Changing an antibody Fv against a staphylococcal LSM domain protein

The target was an LSM domain protein from Staphylococcus.

Target sequence: MRIEDAYRKDVIITLLNNEEYEGFVTDYENEFESETGNLVVDIQTDFAVYSFDETEIKSIRLLK

Starting heavy (HC) and light (LC) variable domains, each numbered sequentially: VH: QVQLVQSGAEVKKPGSSVKVSCKASGGFSSGDVVSWVRQAPGQGLEYLGYIIEYGGATNYNEKFKGRVTITADKSTSTAYMELSSLRSEDTAVYYCARYVPSVSSGGKGAAVWGQGTMVTVSS VL: DVVMTQSPLSLPVTLGQPASISCRSSQSVANGSGINFLNWFQQRPGQSPRRLIYKASILASGVPDRFSGSGSGTDFTLKISRVEAEDVGVYYCMQTLKFPYTFGQGTKLEIK

In silico complex, binder last:
């Protein structure tokens, strides 16, 4: 699914290194807001908020 | 079983700094979170901040007004917490704790605490 | 900051009897999907804390099933179905929805 469609949803993000992160998408930055000029997604996990650039992301899927 | 081993107790004067180390016996994964928490004698727990390992992203409790710096050293699998401008109120046991959020790494939300480091600030 | 309030602060219990600890937050610790970012920790005398429960109700690995957690939003409960001697210590709730993460004051469980 697209980053924009993941907003406020529980997802699994798979990175290009095949690591998977389960969390809730709290925010995203478009290409004008981000430091990299790419879409950036913020995902809340149990003890940290991660920011992943779209170039690091292999896929995003919903948790049921 | 992964263990977190912290550096030894320290006695410091007001106005100085302390740097506490936290080494993971089995190493850290890049997505691991190391949290720092303190406990003043006879008191409850207070959260200082965290680092996401090897990516270096940090978050600090604003109550410490920039006195806390949390870092990591990839080559030694060690995280550090430095507290500057020490006051007597900073006397506490300082804990590191590890959280592994990646489901594919087998972490499954594991949370392990170090043994604690007593920091005593006395004039 | 989200304030976490525990009750009771002192809990004397007879061996083999149930115990119940309440934790209330000043604002919801549930995310938009209703997942509660609420943890319970046990600190035995002279030891580091250990996690008992996460996401309000999920038992951490290696924790005996006499421990259980319930609640949602702002109201949470830790229960011990039959207190054992090794359960002596201080219990803390902790929210991890909104930074800075915050703990309750602690509940000291003692055998009477």
């Amino acid at each position: 699914m697209r980053i924009e469609d993941a907003y406020r949803k529980d997802v699994i993000i798979t990175l290009l290194n095949n690591e998977e992160y389960e969390g809730f998408v709290t925010d995203y930055e478009n290409e004008f807001e981000s430091e990299t000029g790419n879409l950036v997604v913020d995902i809340q996990t149990d003890f940290a908020v991660y920011s992943f650039d779209e170039t690091e992301i292999k896929s995003i899927r919903l948790l049921k | 079983q992964v263990q977190l081993v912290q550096s030894g107790a320290e006695v410091k004067k007001p106005g100085s700094s302390v740097k506490v180390s936290c080494k993971a016996s089995g190493g850290f994964s890049s997505g691991d979170v190391v949290s720092w928490v303190r406990q003043a004698p006879g008191q409850g727990l207070e959260y200082l901040g965290y680092i996401i390992e090897y990516g270096g992203a940090t978050n600090y409790n604003e109550k410490f007004k920039g006195r806390v710096t949390i870092t990591a050293d990839k080559s030694t699998s060690t995280a550090y917490m430095e507290l500057s401008s020490l006051r007597s109120e900073d006397t506490a046991v300082y804990y590191c704790a590890r959280y592994v959020p990646s489901v594919s790494s087998g972490g499954k939300g594991a949370a392990v605490w170090g043994q604690g480091t007593m920091v005593t600030v006395s004039s | 900051d989200v304030v976490m309030t525990q009750s009771p602060l002192s809990l004397p219990v007879t061996l083999g009897q149930p115990a119940s600890i309440s934790c209330r937050s000043s604002q919801s610790v549930a995310n938009g999907s209703g997942i509660n970012f609420l943890n319970w920790f046990q600190q035995r005398p002279g030891q580091s804390p250990r996690r008992l429960i996460y996401k309000a109700s999920i038992l951490a690995s290696g924790v005996p099933d006499r421990f259980s957690g319930s609640g949602s939003g702002t109201d949470f409960t830790l229960k011990i179905s039959r207190v054992e001697a090794e359960d002596v210590g201080v219990y803390y709730c902790m929210q991890t929805l909104k930074f800075p993460y915050t703990f309750g004051q602690g509940t000291k469980l003692e055998i009477k």

Nothing was measured at the bench; all structures and binding effects here are computed predictions.

Design 1 combined HC Ile52Met with LC Asn39Leu. The isoleucine, in CDR-H2, lay against target Ala48 and Tyr50, while the asparagine, in CDR-L1, grazed target Phe47. The pair was predicted to destabilize the complex severely, so the starting design remained the incumbent. No reliable binding pose emerged, and neither change could be blamed individually.

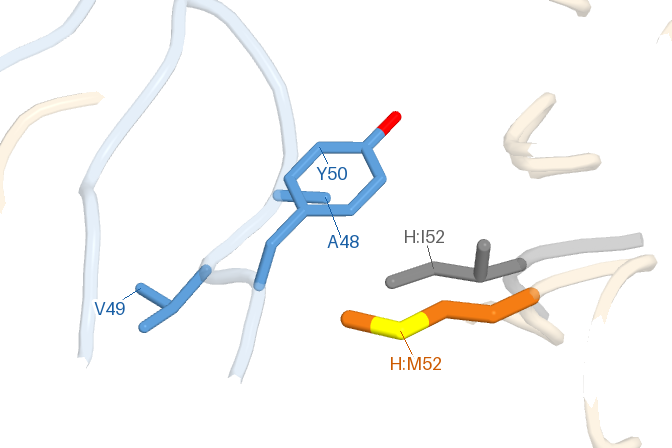
HC Ile52Met overlaid on the earlier pose, with the old side chain gray, the new one orange, and target Ala48, Val49 and Tyr50 blue. Only one of the repeated predictions is pictured each time, with dashes for its possible hydrogen bonds; the text counts only contacts that most of the models share.

Design 2 paired HC Ile52Met with HC Tyr50His, also in CDR-H2. The tyrosine had rested on target Ala48 and hydrogen-bonded to the backbone of target Val49. This design was inferior by the score and was dropped. Its pose was uncertain, but a smaller, more polar ring and a flexible methionine may have fitted this target strand less snugly.

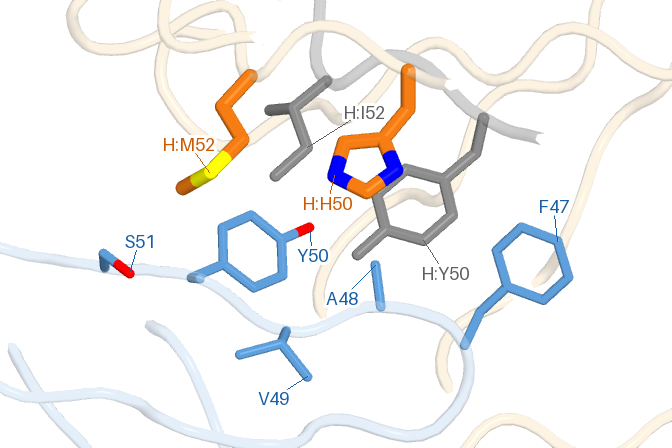
HC Ile52Met and HC Tyr50His beside target Phe47 through Ser51.

Design 3 made the single change HC Ser102Pro in CDR-H3, where serine hydrogen-bonded to the backbone of target Glu20 and touched target Tyr21. It was about level by the score, and the incumbent stayed. Proline gave up the hydrogen bond but sat against target Glu19 and Tyr21, so packing may have offset the lost polar contact.

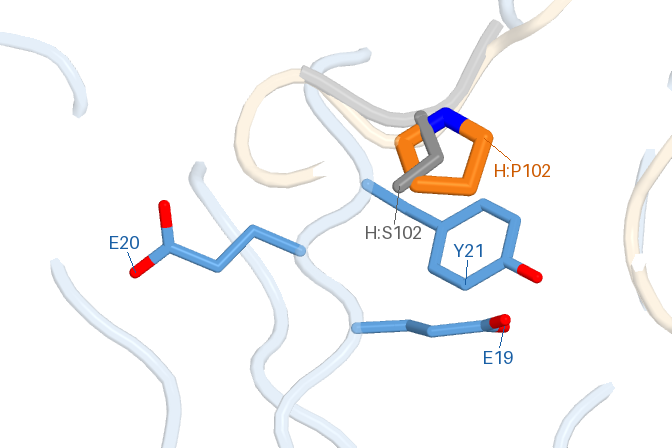
HC Ser102Pro with target Glu19, Glu20 and Tyr21.

Design 4 introduced LC Tyr54Met in the framework and LC Thr96Asn in CDR-L3. The tyrosine had only brushed target Asp46; the threonine had hydrogen-bonded to that residue's backbone and leaned on target Phe47. Together they were predicted to stabilize the complex, and both were carried forward.

LC Met54 remained marginal, while LC Asn96 kept the backbone bond without the packing. Target Phe47 instead gained contacts with HC Val33 and HC Tyr47. HC Val33 and HC Ile52 left target Ala48, and HC Val103 shifted its packing from target Glu20 to Glu22. Better seating of the target's phenyl ring may explain the gain, though neither change was tested alone.

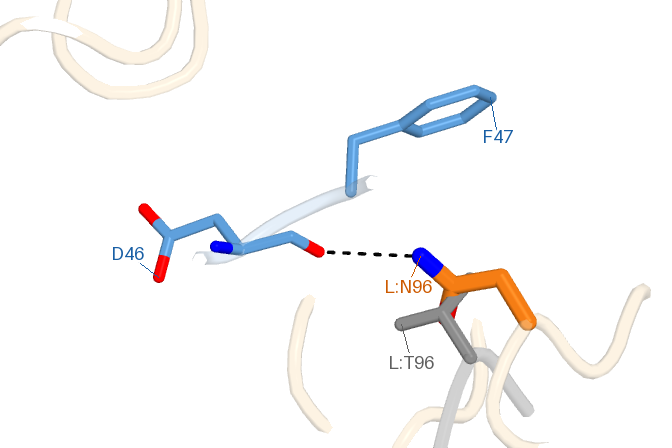
LC Thr96Asn next to target Asp46 and Phe47.

Design 5 tried HC Val103Ile with LC Asn31Ser. The valine, in CDR-H3, shared a backbone-to-backbone hydrogen bond with target Glu20 and contacted target Glu22; the asparagine, in CDR-L1, hydrogen-bonded to target Gln44. By the score, this was far inferior to the incumbent. It could not be placed on the target with confidence. Serine may have been too short to reach the glutamine, but the extra bulk of isoleucine could also have mattered.

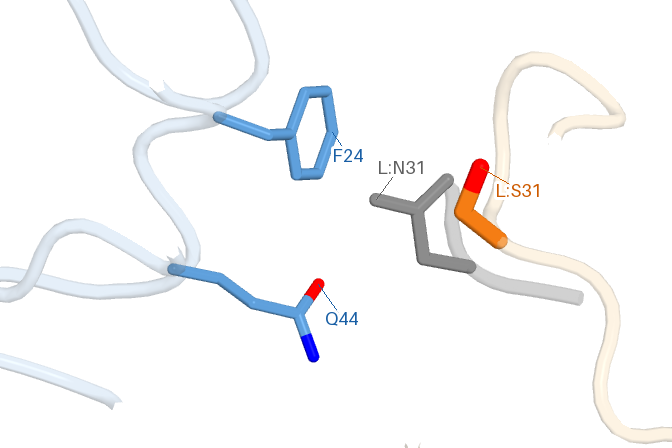
LC Asn31Ser overlaid on the earlier pose, near target Phe24 and Gln44.

In design 6, HC Tyr50Trp replaced a ring lying on target Ala48, and LC Asn31His replaced the amide bonded to target Gln44. A large destabilization of the complex was predicted, and neither was kept. There was no dependable pose to inspect. Both replacements were larger than the originals, so crowding was one possible cause.

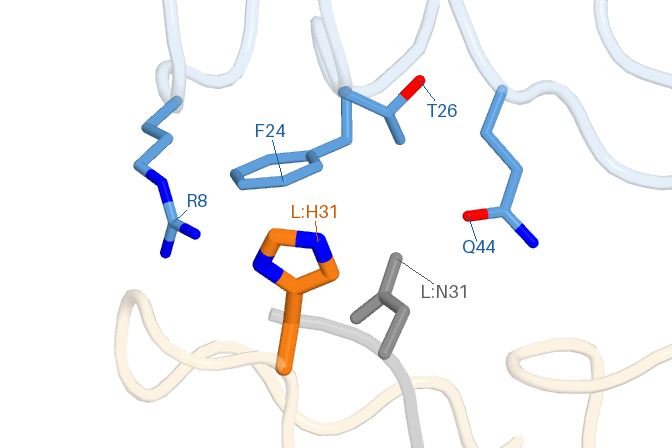
LC Asn31His among target Arg8, Phe24, Thr26 and Gln44.

Design 7 joined HC Ile52Leu to LC Phe37Tyr. The isoleucine contacted target Tyr50, and the phenylalanine, in CDR-L1, lay across target Gln44 and Asp46. The result was far inferior by the score and was discarded. Its binding geometry was unresolved. Leucine moves a branch point and tyrosine adds a hydroxyl that needs a partner, and either can be costly in a close-fitting site.

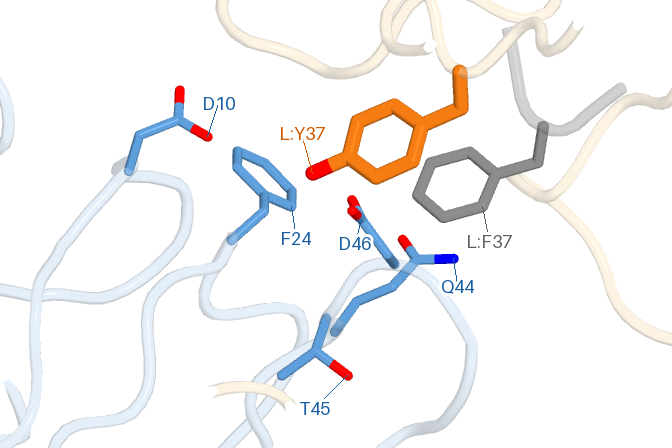
LC Phe37Tyr with target Asp10, Phe24, Gln44, Thr45 and Asp46.

Design 8 carried HC Ser104Arg and LC Asn96Ser. The CDR-H3 serine had skimmed target Asn18, Glu19 and Glu20, while the asparagine bonded to the backbone of target Asp46. These changes were predicted to destabilize the complex, and the incumbent stood.

The arginine found no lasting partner despite the nearby acids. LC Ser96 kept the bond and added one from its own backbone to target Gln44, but LC Asn31 lost its bond to that glutamine, and HC Val33 and HC Tyr47 came off target Phe47. Those losses may have outweighed the new contacts.

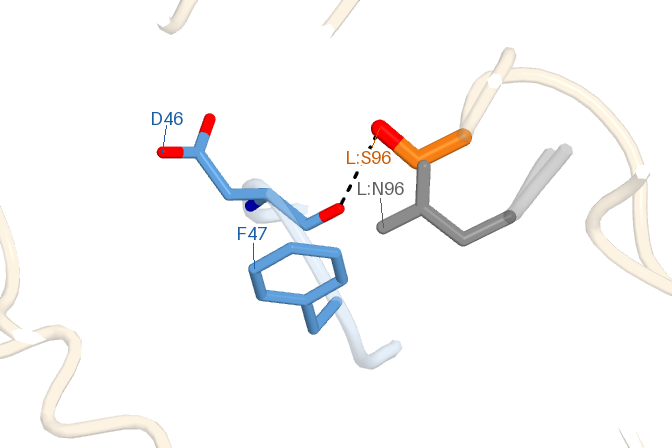
LC Asn96Ser beside target Asp46 and Phe47.

Design 9 tested HC Ile52Leu alone, at the position touching target Tyr50. It was superior by the score and became the incumbent. Leucine still met that tyrosine, now joined by HC Val33, and HC Ser30 gained a hydrogen bond to target Glu19. HC Ser102 switched its bonding from the target Glu20 backbone to target Asp46, which HC Tyr99 released.

The different branching probably let the neighboring loops settle better while preserving a hydrophobic contact. The result also pointed to LC Phe37Tyr as the liability in design 7, since nothing else separated the two designs.

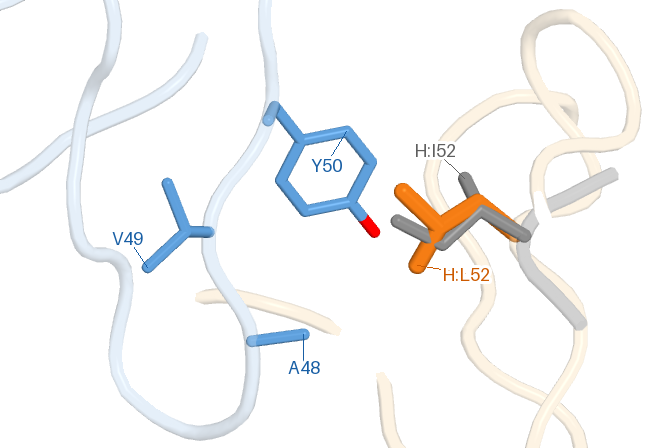
HC Ile52Leu against target Ala48, Val49 and Tyr50.

Design 10 combined HC Ala57Lys with HC Ser102Pro. The CDR-H2 alanine had no consistent target contact, whereas the serine now bonded to target Asp46 through both backbone and side chain. The prediction was a much less stable complex, and both changes were dropped. Lysine just reached target Ser51, and proline only grazed target Glu20 and Glu22. Proline has neither a backbone NH nor a hydroxyl, making the lost aspartate bonds a likely cause.

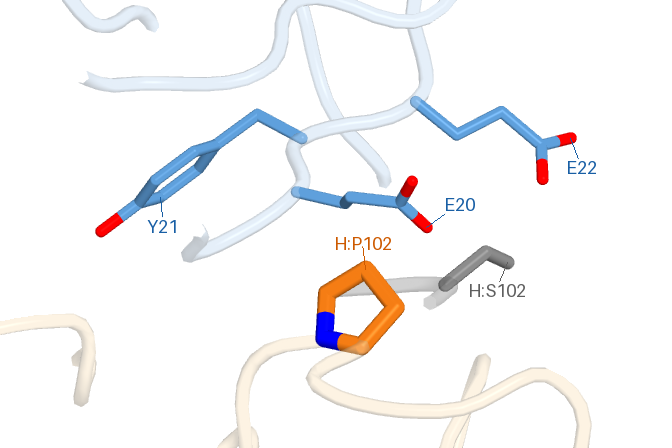
HC Ser102Pro near target Glu20, Tyr21 and Glu22, with the old binder overlaid on the new pose.

Design 11 applied HC Ser102Pro by itself to that same serine bonded to target Asp46. It came out far inferior by the score. Proline made only a glancing contact with target Glu22, HC Val33 left target Phe47, and a new salt bridge from LC Arg51 to target Asp46 did not compensate. The same change had been neutral in design 3, so its cost apparently depended on what the serine was doing and whether proline could find packing in return.

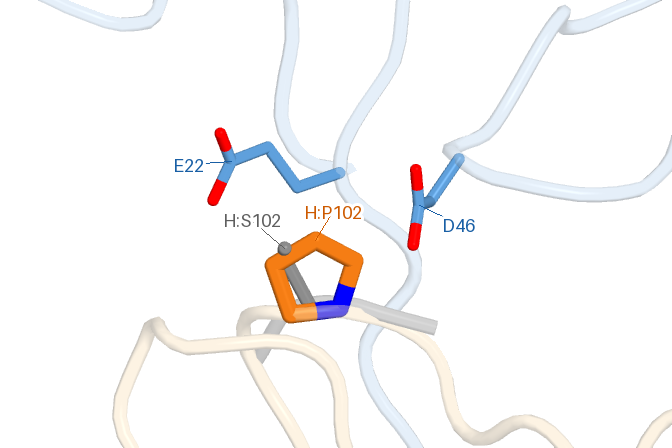
HC Ser102Pro with target Glu22 and Asp46.

Design 12 altered CDR-L1 with LC Asn31Ser and LC Ile35Thr. The asparagine hydrogen-bonded to target Gln44; the isoleucine had no persistent target partner. The pair was predicted to destabilize the complex greatly and was set aside. No trustworthy pose was obtained. Every design replacing LC Asn31 had fared badly, suggesting that its amide's reach and shape mattered, although each had included a second change.

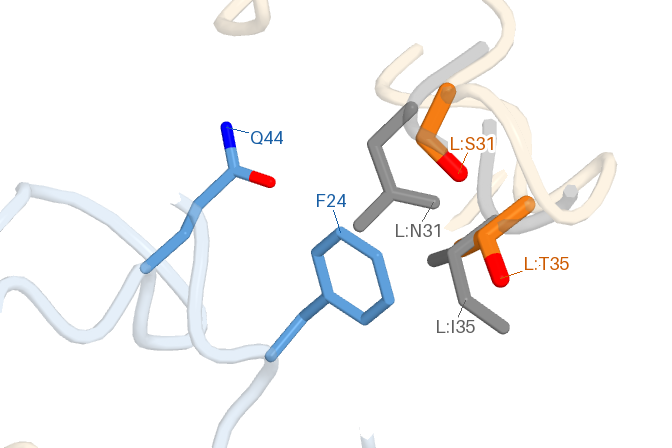
LC Asn31Ser and LC Ile35Thr overlaid on the earlier pose, with target Phe24 and Gln44.

Design 13 brought together HC Tyr54Arg and HC Val103Ile. This CDR-H2 tyrosine nestled against target Leu15, Phe52 and Glu56 and hydrogen-bonded to the glutamate, while the valine rested on target Glu20. The score placed the design far below the incumbent.

Arginine retained contact with target Phe52 and formed a salt bridge with target Glu56, but lost target Leu15. Isoleucine merely brushed target Asn18 and Glu19. Elsewhere, HC Val33 and HC Tyr47 lost target Phe47, and HC Ser102 lost a bond to target Asp46. New salt bridges, including ones from LC Arg51 and LC Lys55, seemed a poor exchange for that fit.

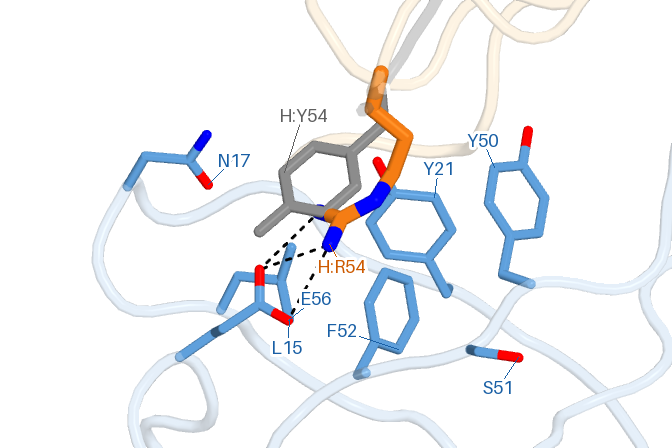
HC Tyr54Arg amid target residues including Leu15, Phe52 and Glu56.

Design 14 used HC Ser35Arg and HC Tyr54Leu. The CDR-H1 serine lightly touched target Phe47, and the tyrosine occupied the patch of target Leu15, Phe52 and Glu56. Strong destabilization of the complex was predicted, leaving the incumbent in place. Without a reliable pose the cause was speculative: arginine may have crowded the target's phenyl ring, and leucine could not supply the tyrosine's hydrogen bond.

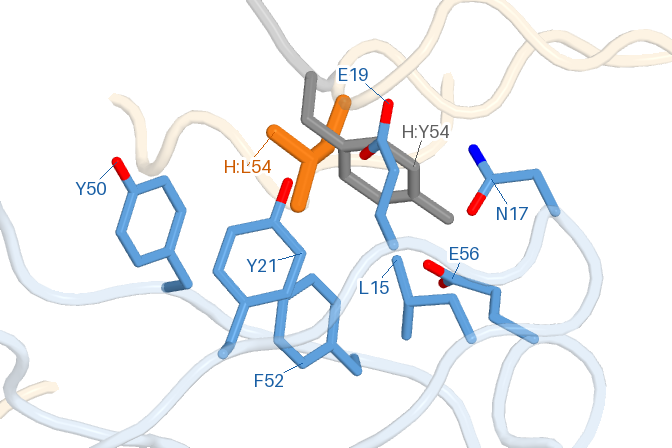
HC Tyr54Leu near target Leu15, Tyr21, Phe52 and Glu56.

Design 15 coupled HC Tyr54Arg with LC Phe37Tyr, changing the ring on target Leu15, Phe52 and Glu56 and the ring on target Gln44 and Asp46. It was far inferior by the score and was not kept. Arginine again touched target Phe52 and paired with target Glu56, while LC Tyr37 held only target Gln44. As in design 13, salt bridges appeared as HC packing around target Phe47 receded, which suggested the same unfavorable trade.

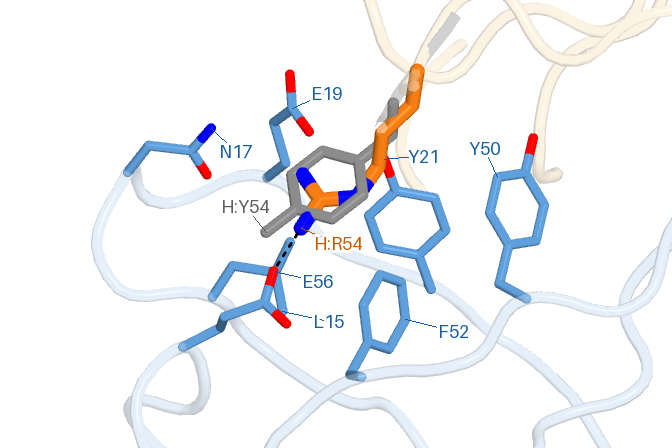
HC Tyr54Arg with target Leu15, Glu19, Phe52, Glu56 and their neighbors.

Design 16 put HC Tyr54Arg alongside HC Ser102Ala, replacing side chains hydrogen-bonded to target Glu56 and Asp46, respectively. The combination was predicted to destabilize the complex markedly, and the incumbent was retained. Its contacts could not be assigned with confidence. Removing an aromatic contact in one loop and a hydroxyl in another may have loosened both.

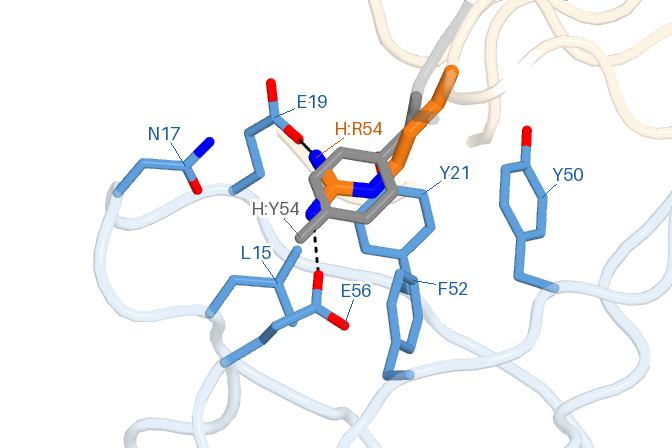
HC Tyr54Arg beside target Leu15, Tyr50, Phe52 and Glu56.

Design 17 made HC Pro101Gly in CDR-H3 and LC Met54Tyr, which restored the starting framework residue. The proline had sat against target Thr45 and Tyr50, and the methionine grazed target Asp46. The pair was predicted to stabilize the complex and became the incumbent.

Glycine only skimmed target Tyr21, Thr45 and Tyr50, and LC Tyr54 stayed peripheral. HC Ser102, however, traded its bonding to target Asp46 for hydrogen bonds to target Glu19 and the Glu20 backbone, plus contact with target Tyr21. Glycine's flexibility may have let the loop lie better along that strand, though its effect could not be separated from the reversion.

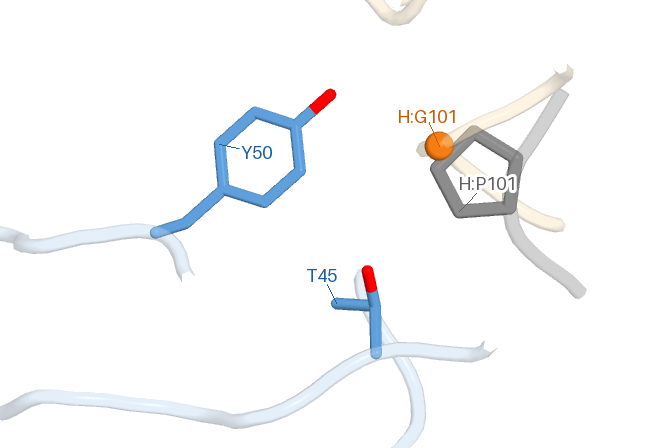
HC Pro101Gly next to target Thr45 and Tyr50.

Design 17 was the best overall, far superior to the start by the score and with a confidently predicted interface. Its net changes were HC Ile52Leu, HC Pro101Gly and LC Thr96Asn.

Final sequences: VH: QVQLVQSGAEVKKPGSSVKVSCKASGGFSSGDVVSWVRQAPGQGLEYLGYILEYGGATNYNEKFKGRVTITADKSTSTAYMELSSLRSEDTAVYYCARYVGSVSSGGKGAAVWGQGTMVTVSS VL: DVVMTQSPLSLPVTLGQPASISCRSSQSVANGSGINFLNWFQQRPGQSPRRLIYKASILASGVPDRFSGSGSGTDFTLKISRVEAEDVGVYYCMQNLKFPYTFGQGTKLEIK

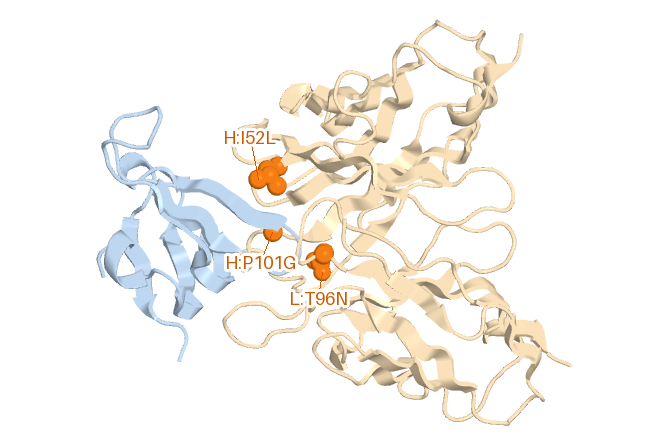
The whole final complex, with the target pale blue, the binder pale orange, and side chains differing from the start as orange spheres.

The predictions favored a binder that enclosed target Phe47 with aromatic and hydrophobic side chains: HC Val33, Tyr47 and Tyr99, and LC Met94 and Tyr101. Around that target loop, they favored amides at LC Asn96, bonding to the backbone of target Asp46 and Phe47, and at LC Asn31, bonding to target Gln44, with a plain phenyl ring at LC Phe37. In CDR-H2, the preferred arrangement was HC Tyr50 on target Ala48, HC Leu52 on target Tyr50, and HC Tyr54 offering both ring and hydroxyl to the patch of target Leu15, Phe52 and Glu56.

Along target Glu19 through Glu22, the best model had flexible HC Gly101 leading into small hydrogen-bond donors at HC Ser102 and Ser104, with HC Val103 pairing backbones and HC Lys108 making a salt bridge. The predictions argued against proline at HC 102 and tyrosine at LC 37. On the weaker evidence of paired changes, they also discouraged replacing LC Asn31, HC Tyr50 or HC Tyr54, or putting methionine at HC 52. Although the target was acidic, every design that added arginine or lysine was inferior by the score, so the predictions favored close packing and well-placed hydrogen bonds over extra positive charge.